# A nanobody against an acyl carrier protein

The starting design is a 122-residue nanobody that sits against the helices of an acyl carrier protein from *Sulfuricurvum* sp., using its framework as well as its three CDR loops. Every structure and outcome here comes from prediction, not from experiment.

Target sequence: MTKQDLITEIEDILQVDEGSLNEETALASLEDWDSLAFISIIALFDKKLSKKVSLDELKQCQSVGDIIALSGI

Starting nanobody: QVQLQESGGGLVQAGDSLRLSCTTSGSPSSGYITGWFRQAPGEEREFGASILDPFLILYADSVKGRFTISRDNAKNTVYLQMNSLKAEDTAVYYCAAFRLNLSGGRPAPIYWGQGTQVTVSS

Folding the sequences together gives this model.
Amino acid sequence: MTKQDLITEIEDILQVDEGSLNEETALASLEDWDSLAFISIIALFDKKLSKKVSLDELKQCQSVGDIIALSGI
Amino acid sequence: QVQLQESGGGLVQAGDSLRLSCTTSGSPSSGYITGWFRQAPGEEREFGASILDPFLILYADSVKGRFTISRDNAKNTVYLQMNSLKAEDTAVYYCAAFRLNLSGGRPAPIYWGQGTQVTVSS
Repeated sequence: MTKQDLITEIEDILQVDEGSLNEETALASLEDWDSLAFISIIALFDKKLSKKVSLDELKQCQSVGDIIALSGI
Repeated sequence: QVQLQESGGGLVQAGDSLRLSCTTSGSPSSGYITGWFRQAPGEEREFGASILDPFLILYADSVKGRFTISRDNAKNTVYLQMNSLKAEDTAVYYCAAFRLNLSGGRPAPIYWGQGTQVTVSS
């Protein structure tokens, strides 16, 4: 999975248009940055990246770039 | 089309146990996460627990160790066993199901039950 592939998956989880997110995008500006998004991202990391991430780690993220940093790609 | 129905709510004393059930109709394909959320009056709906399969189960910190989520596929039912209930567990409990990350466009809609009231008196 590439960095761009991960951004695309995040766009789908957050129900935003393809290509609308970049690493500088503030998560607080996104309507659907909520508990359902956190659960979906945790499942994505586990199933696609074999990586465990916690709810607390996601809650501390401020930008899309922070999420990508958690993925290690 | 997936429809969810919660049951098992009620009024209990602090320290008691309850088991909530969420029965699905229209059997979703694999790849759906089923979870329990709760909402106290005047508060945001908050995550409690979710299950995709026996190896991907998540709990909110506030319920970890007290609540257990499980699934019985033969009955199309997800259970939430709630032990050691506290007054702060008082809320409407909603079952929800949503698709895990398989996209050919926008994600599948989130399906919600109607909610079941759990009231824990101290």

Residues are numbered sequentially along each chain, not by an antibody scheme. The nanobody's Ile33, Phe37, Phe47, Phe98, Ile110 and Trp112 gather around the target's Leu36 and Ile39. Its Leu56, Leu58 and Leu100 extend this hydrophobic cover over target Ile42 and Ala43. At the edges, binder Asp53 forms a salt bridge with target Lys47, while binder Asp61 lies near a like charge, target Asp56.

Each trial mutates the best design so far, which we call the template.

## CDR3 and the base of CDR2

What verdict would you give F98I? Neutral: predicted binding is about flat, and the template stays. Phe98, in CDR3, rests on target Leu36 and Ile39, whereas isoleucine reaches only Leu36. The backbone of binder Gly105 gains a hydrogen bond to target Asp12, which may offset the loss.

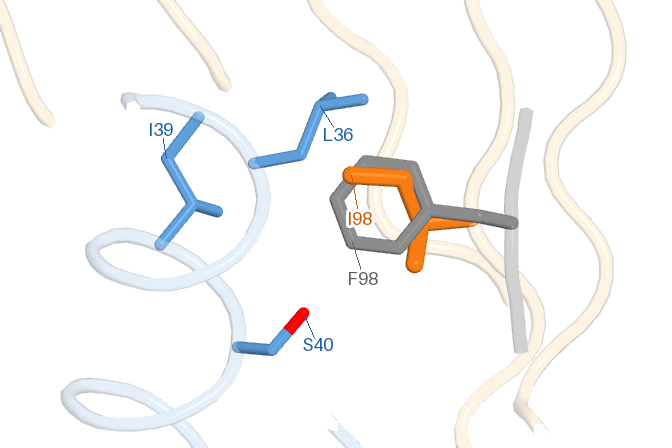
F98I beside target Leu36, Ile39 and Ser40, with the old side chain gray, the new one orange and target residues blue. Only one of the repeated predictions is pictured each time, with dashes for its possible hydrogen bonds; some don't hold up in repeat predictions, and the text doesn't count them.

Where does the variant with Y59V and N101V stand relative to the template? Behind it, in the prediction. Binder Tyr59 only grazes target Leu55, and binder Asn101 only grazes target Glu9, yet the variant cannot be placed reliably. Such faint contacts do not explain the decline.

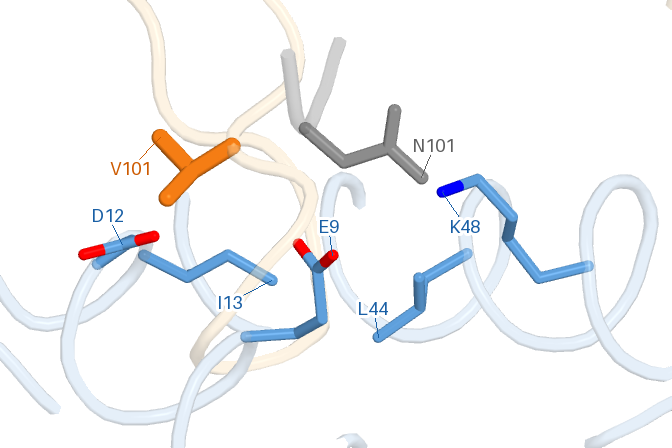
N101V laid onto the earlier pose, near target Glu9, Asp12 and Ile13.

Do S50N and S103W together raise predicted binding? They don't; they lower it, and the pose becomes uncertain. Ser50 in CDR2 brushes target Ile39, while Ser103 in CDR3 has no lasting contact. A larger polar group may be unwelcome beside Ile39, but either mutation could be responsible.

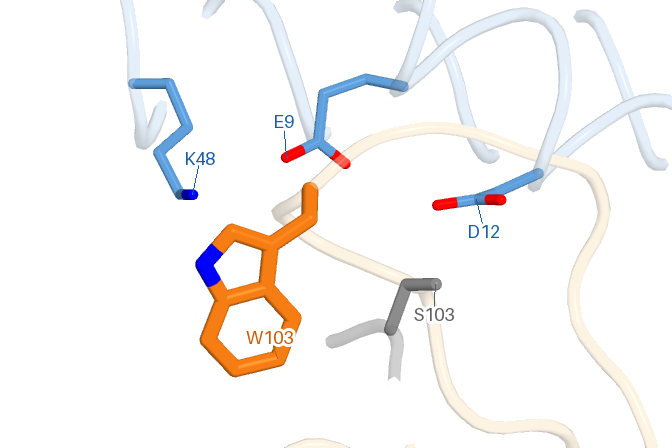
S103W laid onto the earlier pose, with target Glu9, Asp12 and Lys48.

Is the F98V variant predicted to be a poorer binder than the template? Yes, a poorer one, with no dependable pose. Valine is a carbon shorter than the tolerated isoleucine, so it is probably too small to stand in for the ring that covers target Leu36 and Ile39.

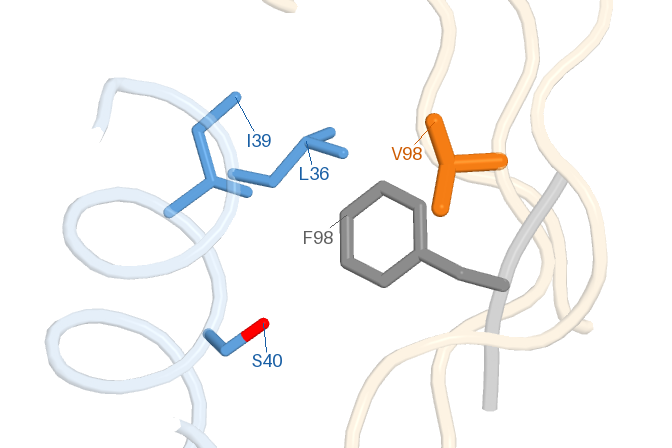
F98V with target Leu36, Ile39 and Ser40.

How would you judge S50F with G105H? Unfavourable; modelled binding goes down. Binder Ser50 and Gly105 lightly touch target Ile39 and Asp12, respectively, and with rings in both places no clear pose emerges. Crowding is plausible, as is the loss of glycine's flexibility in CDR3.

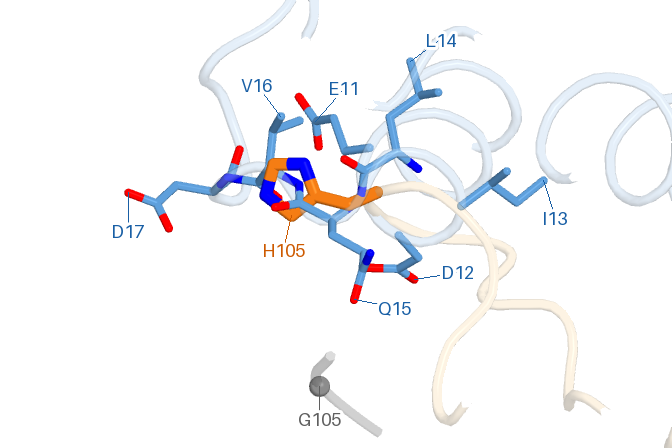
G105H laid onto the earlier pose, beside the target stretch from Glu11 to Asp17.

## The CDR2 tip and the far side of CDR3

Where would you place a variant carrying L52V, D53S, F55D and P109R? Ahead of the template in predicted binding, so all four are carried forward. In CDR2, Val52 settles on target Ala43, where leucine only skimmed target Lys47. The rest looks costly: binder Ser53 gives up the salt bridge, binder Asp55 approaches the like-charged target Asp46, and binder Ile33 and Leu56 leave target Ile39 and Ala43, respectively. Arg109 in CDR3, like the proline before it, has no stable contact in this structure. The new packing may help, but no mutation can be credited alone.

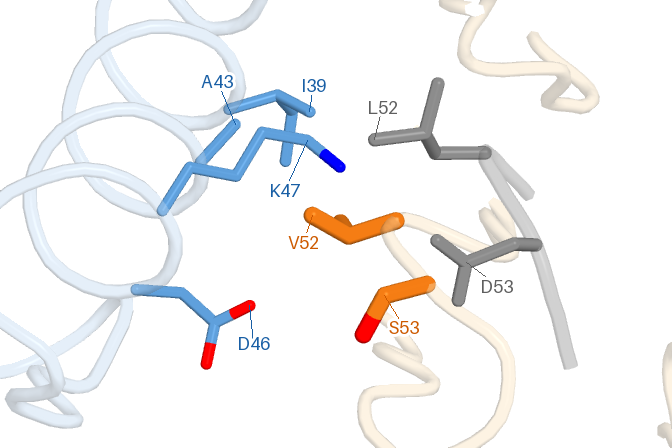
L52V and D53S with target Ile39, Ala43, Asp46 and Lys47.

Can you say whether L102H with G104K raises predicted binding? It doesn't; binding is roughly flat, and neither is kept. Binder residue 102 loses a glancing contact with target Glu9, and residue 104 holds nothing before or after. Although the pose shifts, this stretch of CDR3 seems tolerant of polar side chains.

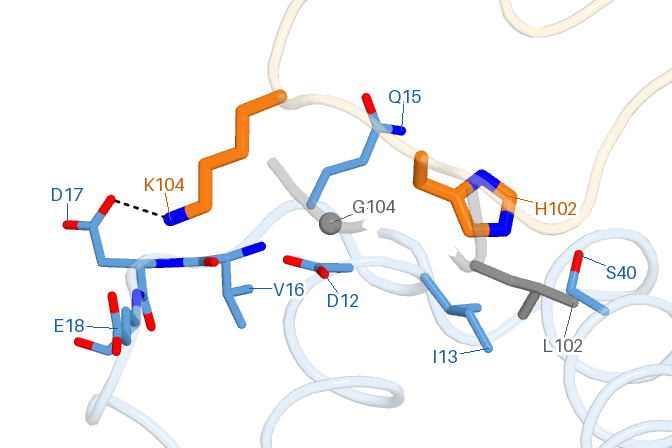
L102H and G104K, with the old binder laid onto the new pose, near target Asp12, Gln15 and Asp17.

Do S103R and I110V make a poorer binder? No, a better one by prediction, and it becomes the template. Binder Val110 stays on target Leu36, as isoleucine did, and binder Leu58 gains contact with target Ile39. Binder Arg103 just reaches target Glu9, where serine had no partner. Positive charge may suit this acidic surface, or the smaller valine may allow closer seating.

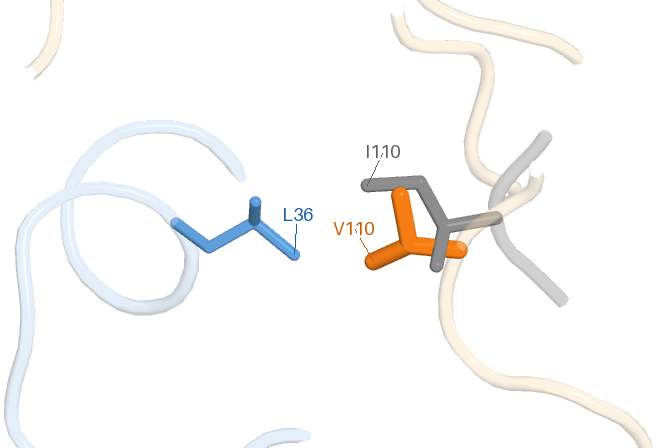
I110V against target Leu36.

What is your verdict on L56D with V110M? Strongly unfavourable; predicted binding falls a long way. Binder Leu56 lay against target Asp46 and binder Val110 against target Leu36, and the variant finds no convincing pose. Two neighbouring aspartates would be expected to repel, though the longer methionine may also fit badly.

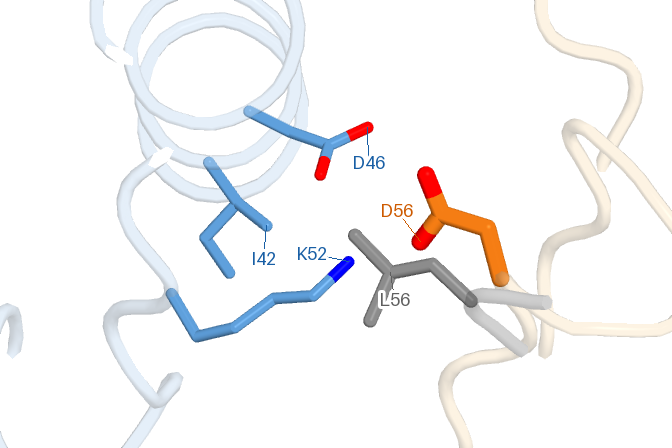
L56D laid onto the earlier pose, with target Ile42, Asp46 and Lys52.

Where does the combination D55E, L56H, R109Y and V110L stand? Behind the template, as computed. Binder His56 hydrogen-bonds to target Asp46 and leans on target Lys52, which binder Glu55 also grazes. Binder Leu110 keeps target Leu36, but binder Leu58 loses target Ile39.

Now look at binder Arg109. In the current template it lies against target Gln15 and Leu36 and forms salt bridges with target Asp32 and Asp34. Uncharged tyrosine keeps none of this, a likely cost, though one mixed with the other changes.

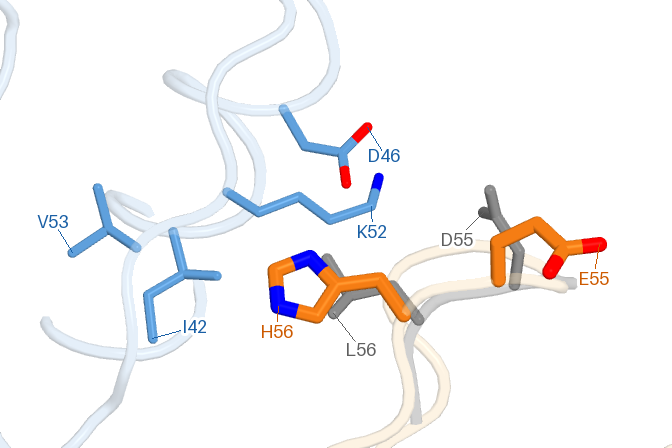
L56H and D55E with target Ile42, Asp46, Lys52 and Val53.

Do G31D and P107E raise predicted binding? They do, by a lot, and both join the template. Neither position, 31 in CDR1 or 107 in CDR3, holds the target before or after. Elsewhere, binder Phe98 takes over target Ser40 from binder Leu100, the backbone of binder Leu102 bonds to target Lys48, and binder Arg103 settles against target Glu9. An effect on loop shape is possible, but the contacts do not account for so large a gain.

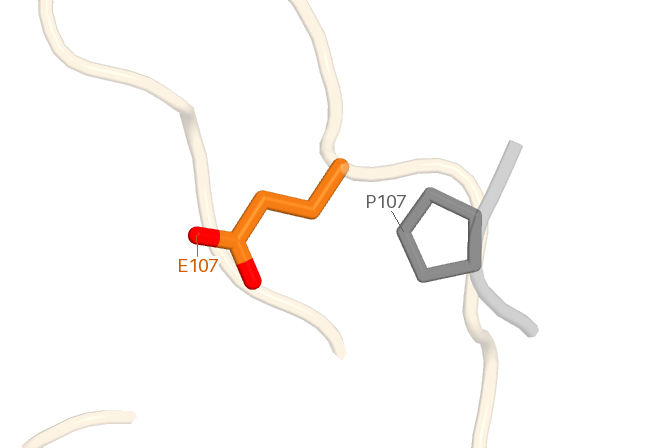
P107E, with the old binder laid onto the new pose and no target residue close enough to draw.

Is the A108P variant a poorer binder than the template? No, it is predicted to be better, and the proline is kept. Neither side chain engages the target, but proline restricts the backbone and may steady CDR3. Binder Leu100 gains target Ile13 and Ser40, and binder Ser50 closes on target Ile39. In exchange, the recent contacts of binder Phe98 and Leu102 disappear, as does one between binder Phe47 and target Ser35.

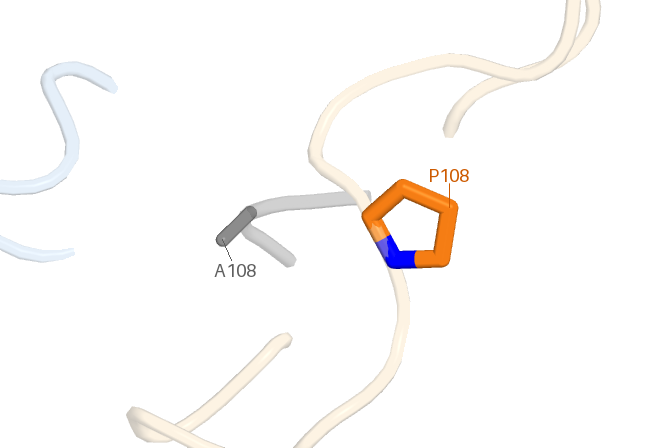
A108P, with the old binder laid onto the new pose and no target residue within drawing range.

## The Ile39 patch and the rims at Asp12 and Asp46

What verdict fits S50H, Y59G, N101Y and G104F together? Very unfavourable; computed binding drops sharply. In the template, binder Ser50 sits against target Ile39 and the backbone of binder Asn101 bonds to target Asp12, while binder Tyr59 and Gly104 make only marginal contact. The variant has no trustworthy pose, so we cannot tell whether the added bulk or the lost tyrosine matters more.

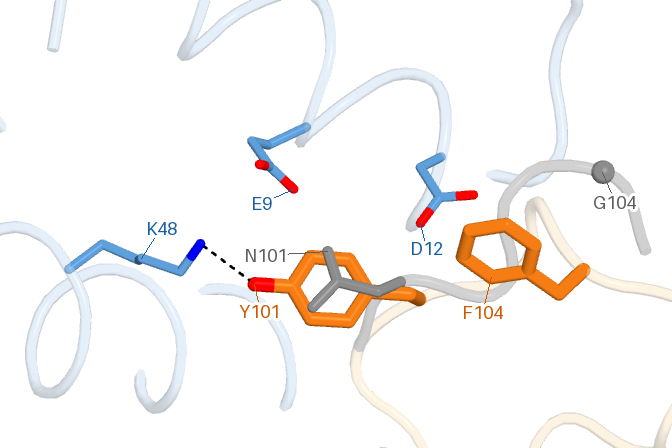
N101Y and G104F with target Glu9, Asp12 and Lys48.

Where do F98L and N101G leave the design? Far behind the template in the prediction. Binder Leu98 still covers target Leu36 and Ile39, but binder Gly101 loses the backbone bond to target Asp12. Although binder Arg99 gains a salt bridge to that aspartate, CDR2 loosens: Ser50 and Leu58 leave target Ile39, and Leu56 leaves target Ile42. A more flexible CDR3, or the missing ring, may disturb how the whole face sits.

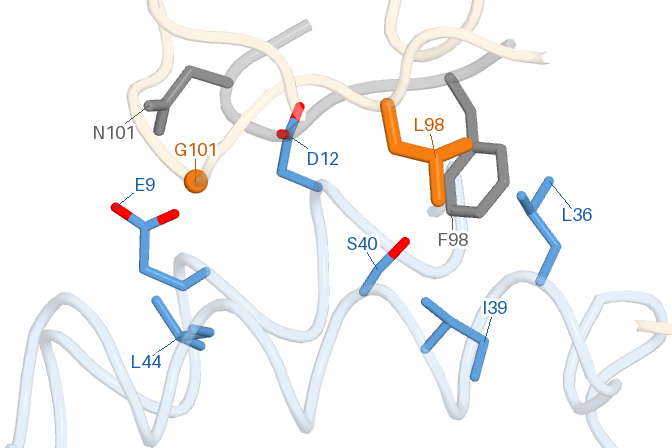
F98L and N101G with target Glu9, Asp12, Leu36 and Ile39.

Does L58Y raise predicted binding? It doesn't; it lowers it greatly, and here the mutation acts alone. Leu58 in CDR2 nestles against target Ile39 and Ile42, whereas the tyrosine variant cannot be positioned with confidence. Its long, rigid, hydroxyl-tipped side chain probably fails to fit between those aliphatic neighbours.

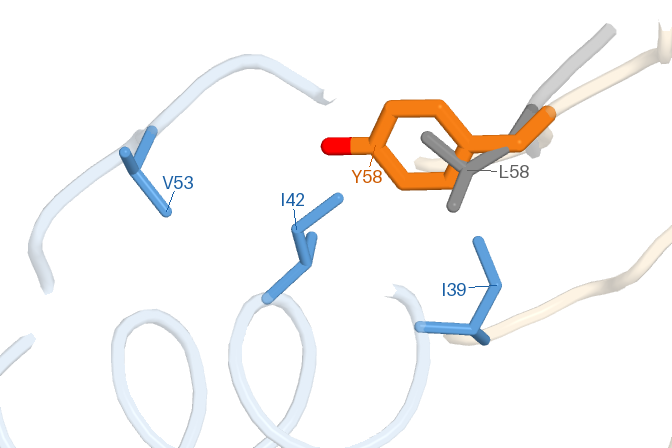
L58Y with target Ile39, Ile42 and Val53.

Is the variant with L56I and F98Y a poorer binder? Yes, far poorer, as modelled. Binder Ile56 keeps target Asp46 but loses target Ile42. Binder Tyr98 retains the phenylalanine's partners, yet binder Ser50 slips off target Ile39, and binder Leu100 off target Ile13 and Leu44. Moving a branch and adding a hydroxyl look like small changes, which suggests a closely fitted surface.

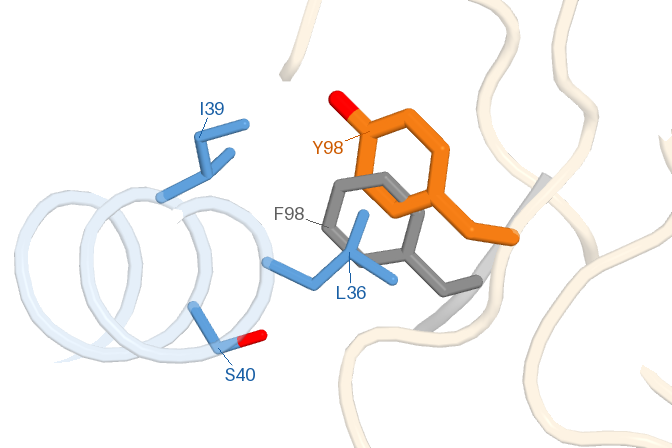
F98Y with target Leu36, Ile39 and Ser40.

How would you rate S50W, F98Y, L102A and G104Y? Highly unfavourable; expected binding goes well down. Binder Trp50 spreads onto target Leu36 as well as Ile39, while binder Tyr98 leaves Ile39 and hydrogen-bonds to target Ser40. Binder residues 101 and 102 lose their backbone bonds to target Asp12, and the new Tyr104 finds no partner. Binder Leu56 and Leu100 also release target Ile42 and Ile13, respectively. The new contacts apparently cannot repay these losses.

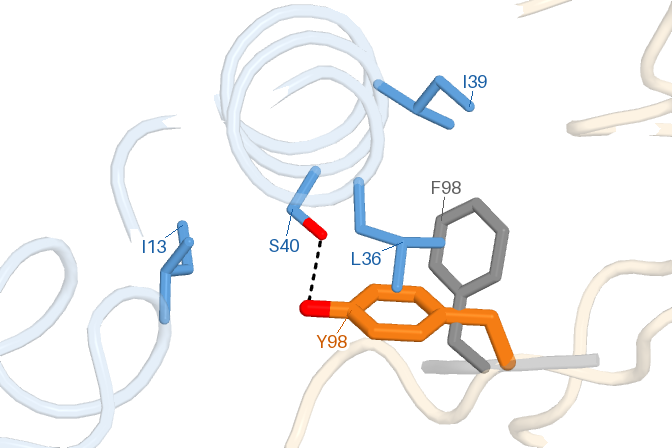
F98Y with target Ile13, Leu36, Ile39 and Ser40.

Where does L102K stand against the template? About level in predicted binding, so it is not kept. The backbone bond from binder Leu102 to target Asp12 fades to a light touch, and lysine forms no salt bridge. That particular bond may be dispensable, or the positive charge may compensate.

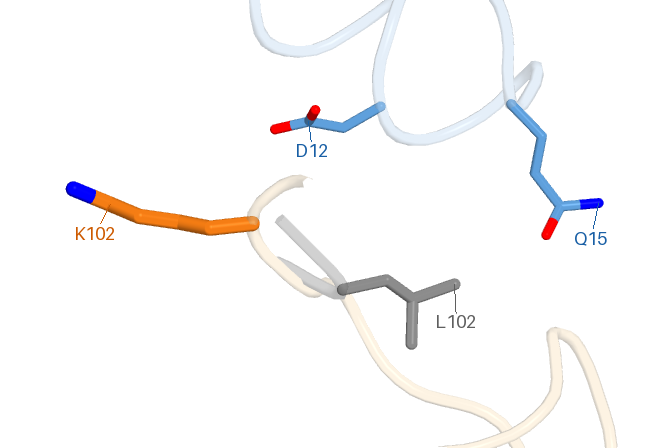
L102K with target Asp12 and Gln15.

Would you expect L56N with G104K to raise binding? It doesn't; predicted binding is much lower. Binder Asn56 hydrogen-bonds to target Asp46 and meets target Lys52, as does the backbone of binder Asp55, but leucine's contact with target Ile42 is gone. Binder Lys104, like glycine, only brushes target Asp12, and binder Arg109 loses its salt bridge to target Asp32. Since G104K was tolerated earlier, suspicion falls on L56N, although that was a different template and pairing.

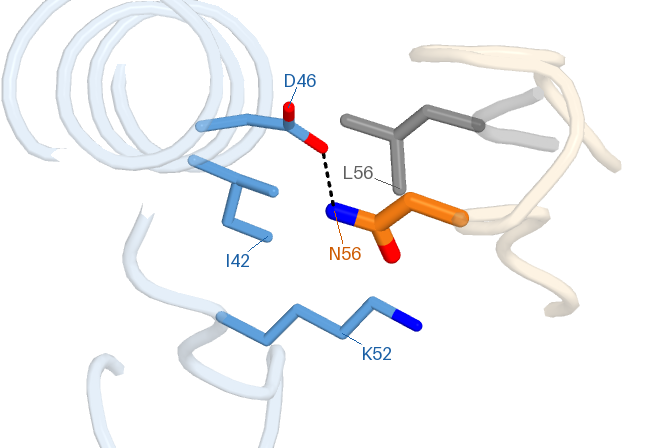
L56N with target Ile42, Asp46 and Lys52.

## The whole interface

The best design is the template reached with A108P, and it is predicted to bind far better than the start, with a confidently modelled interface. It carries G31D, L52V, D53S, F55D, S103R, P107E, A108P, P109R and I110V.

Final nanobody: QVQLQESGGGLVQAGDSLRLSCTTSGSPSSDYITGWFRQAPGEEREFGASIVSPDLILYADSVKGRFTISRDNAKNTVYLQMNSLKAEDTAVYYCAAFRLNLRGGREPRVYWGQGTQVTVSS

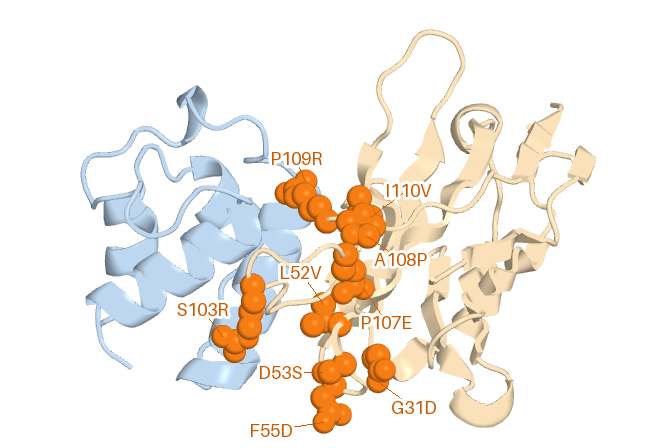
The final complex, with the target pale blue, the binder pale orange and side chains that differ from the start as orange spheres.

So what does this target want? The predictions favour a closely fitted hydrophobic face. Binder Phe37, Phe98 and Val110 cover target Leu36; binder Phe47, Ser50, Leu58 and Phe98 surround target Ile39; and binder Leu56 and Leu58 hold target Ile42. Binder Val52 and Leu100 meet target Ala43, with Leu100 reaching on to target Ile13, Ser40 and Leu44.

Around that face, they favour an arginine at binder position 109 for target Asp32 and Asp34, and a CDR3 whose backbone at 101 to 103 faces target Asp12. Binder Pro108, and Asp31 with Glu107 as a pair, help without steady contacts of their own.

They argue most directly against tyrosine at binder position 58 and valine at 98. With less certainty, because those mutations came in groups, they also discourage enlarging the binder's Ser50, replacing its Leu56 or Asn101, and removing its Arg109. Avoid giving up hydrophobic packing for a new side-chain hydrogen bond: each variant that makes this trade is predicted to bind less well.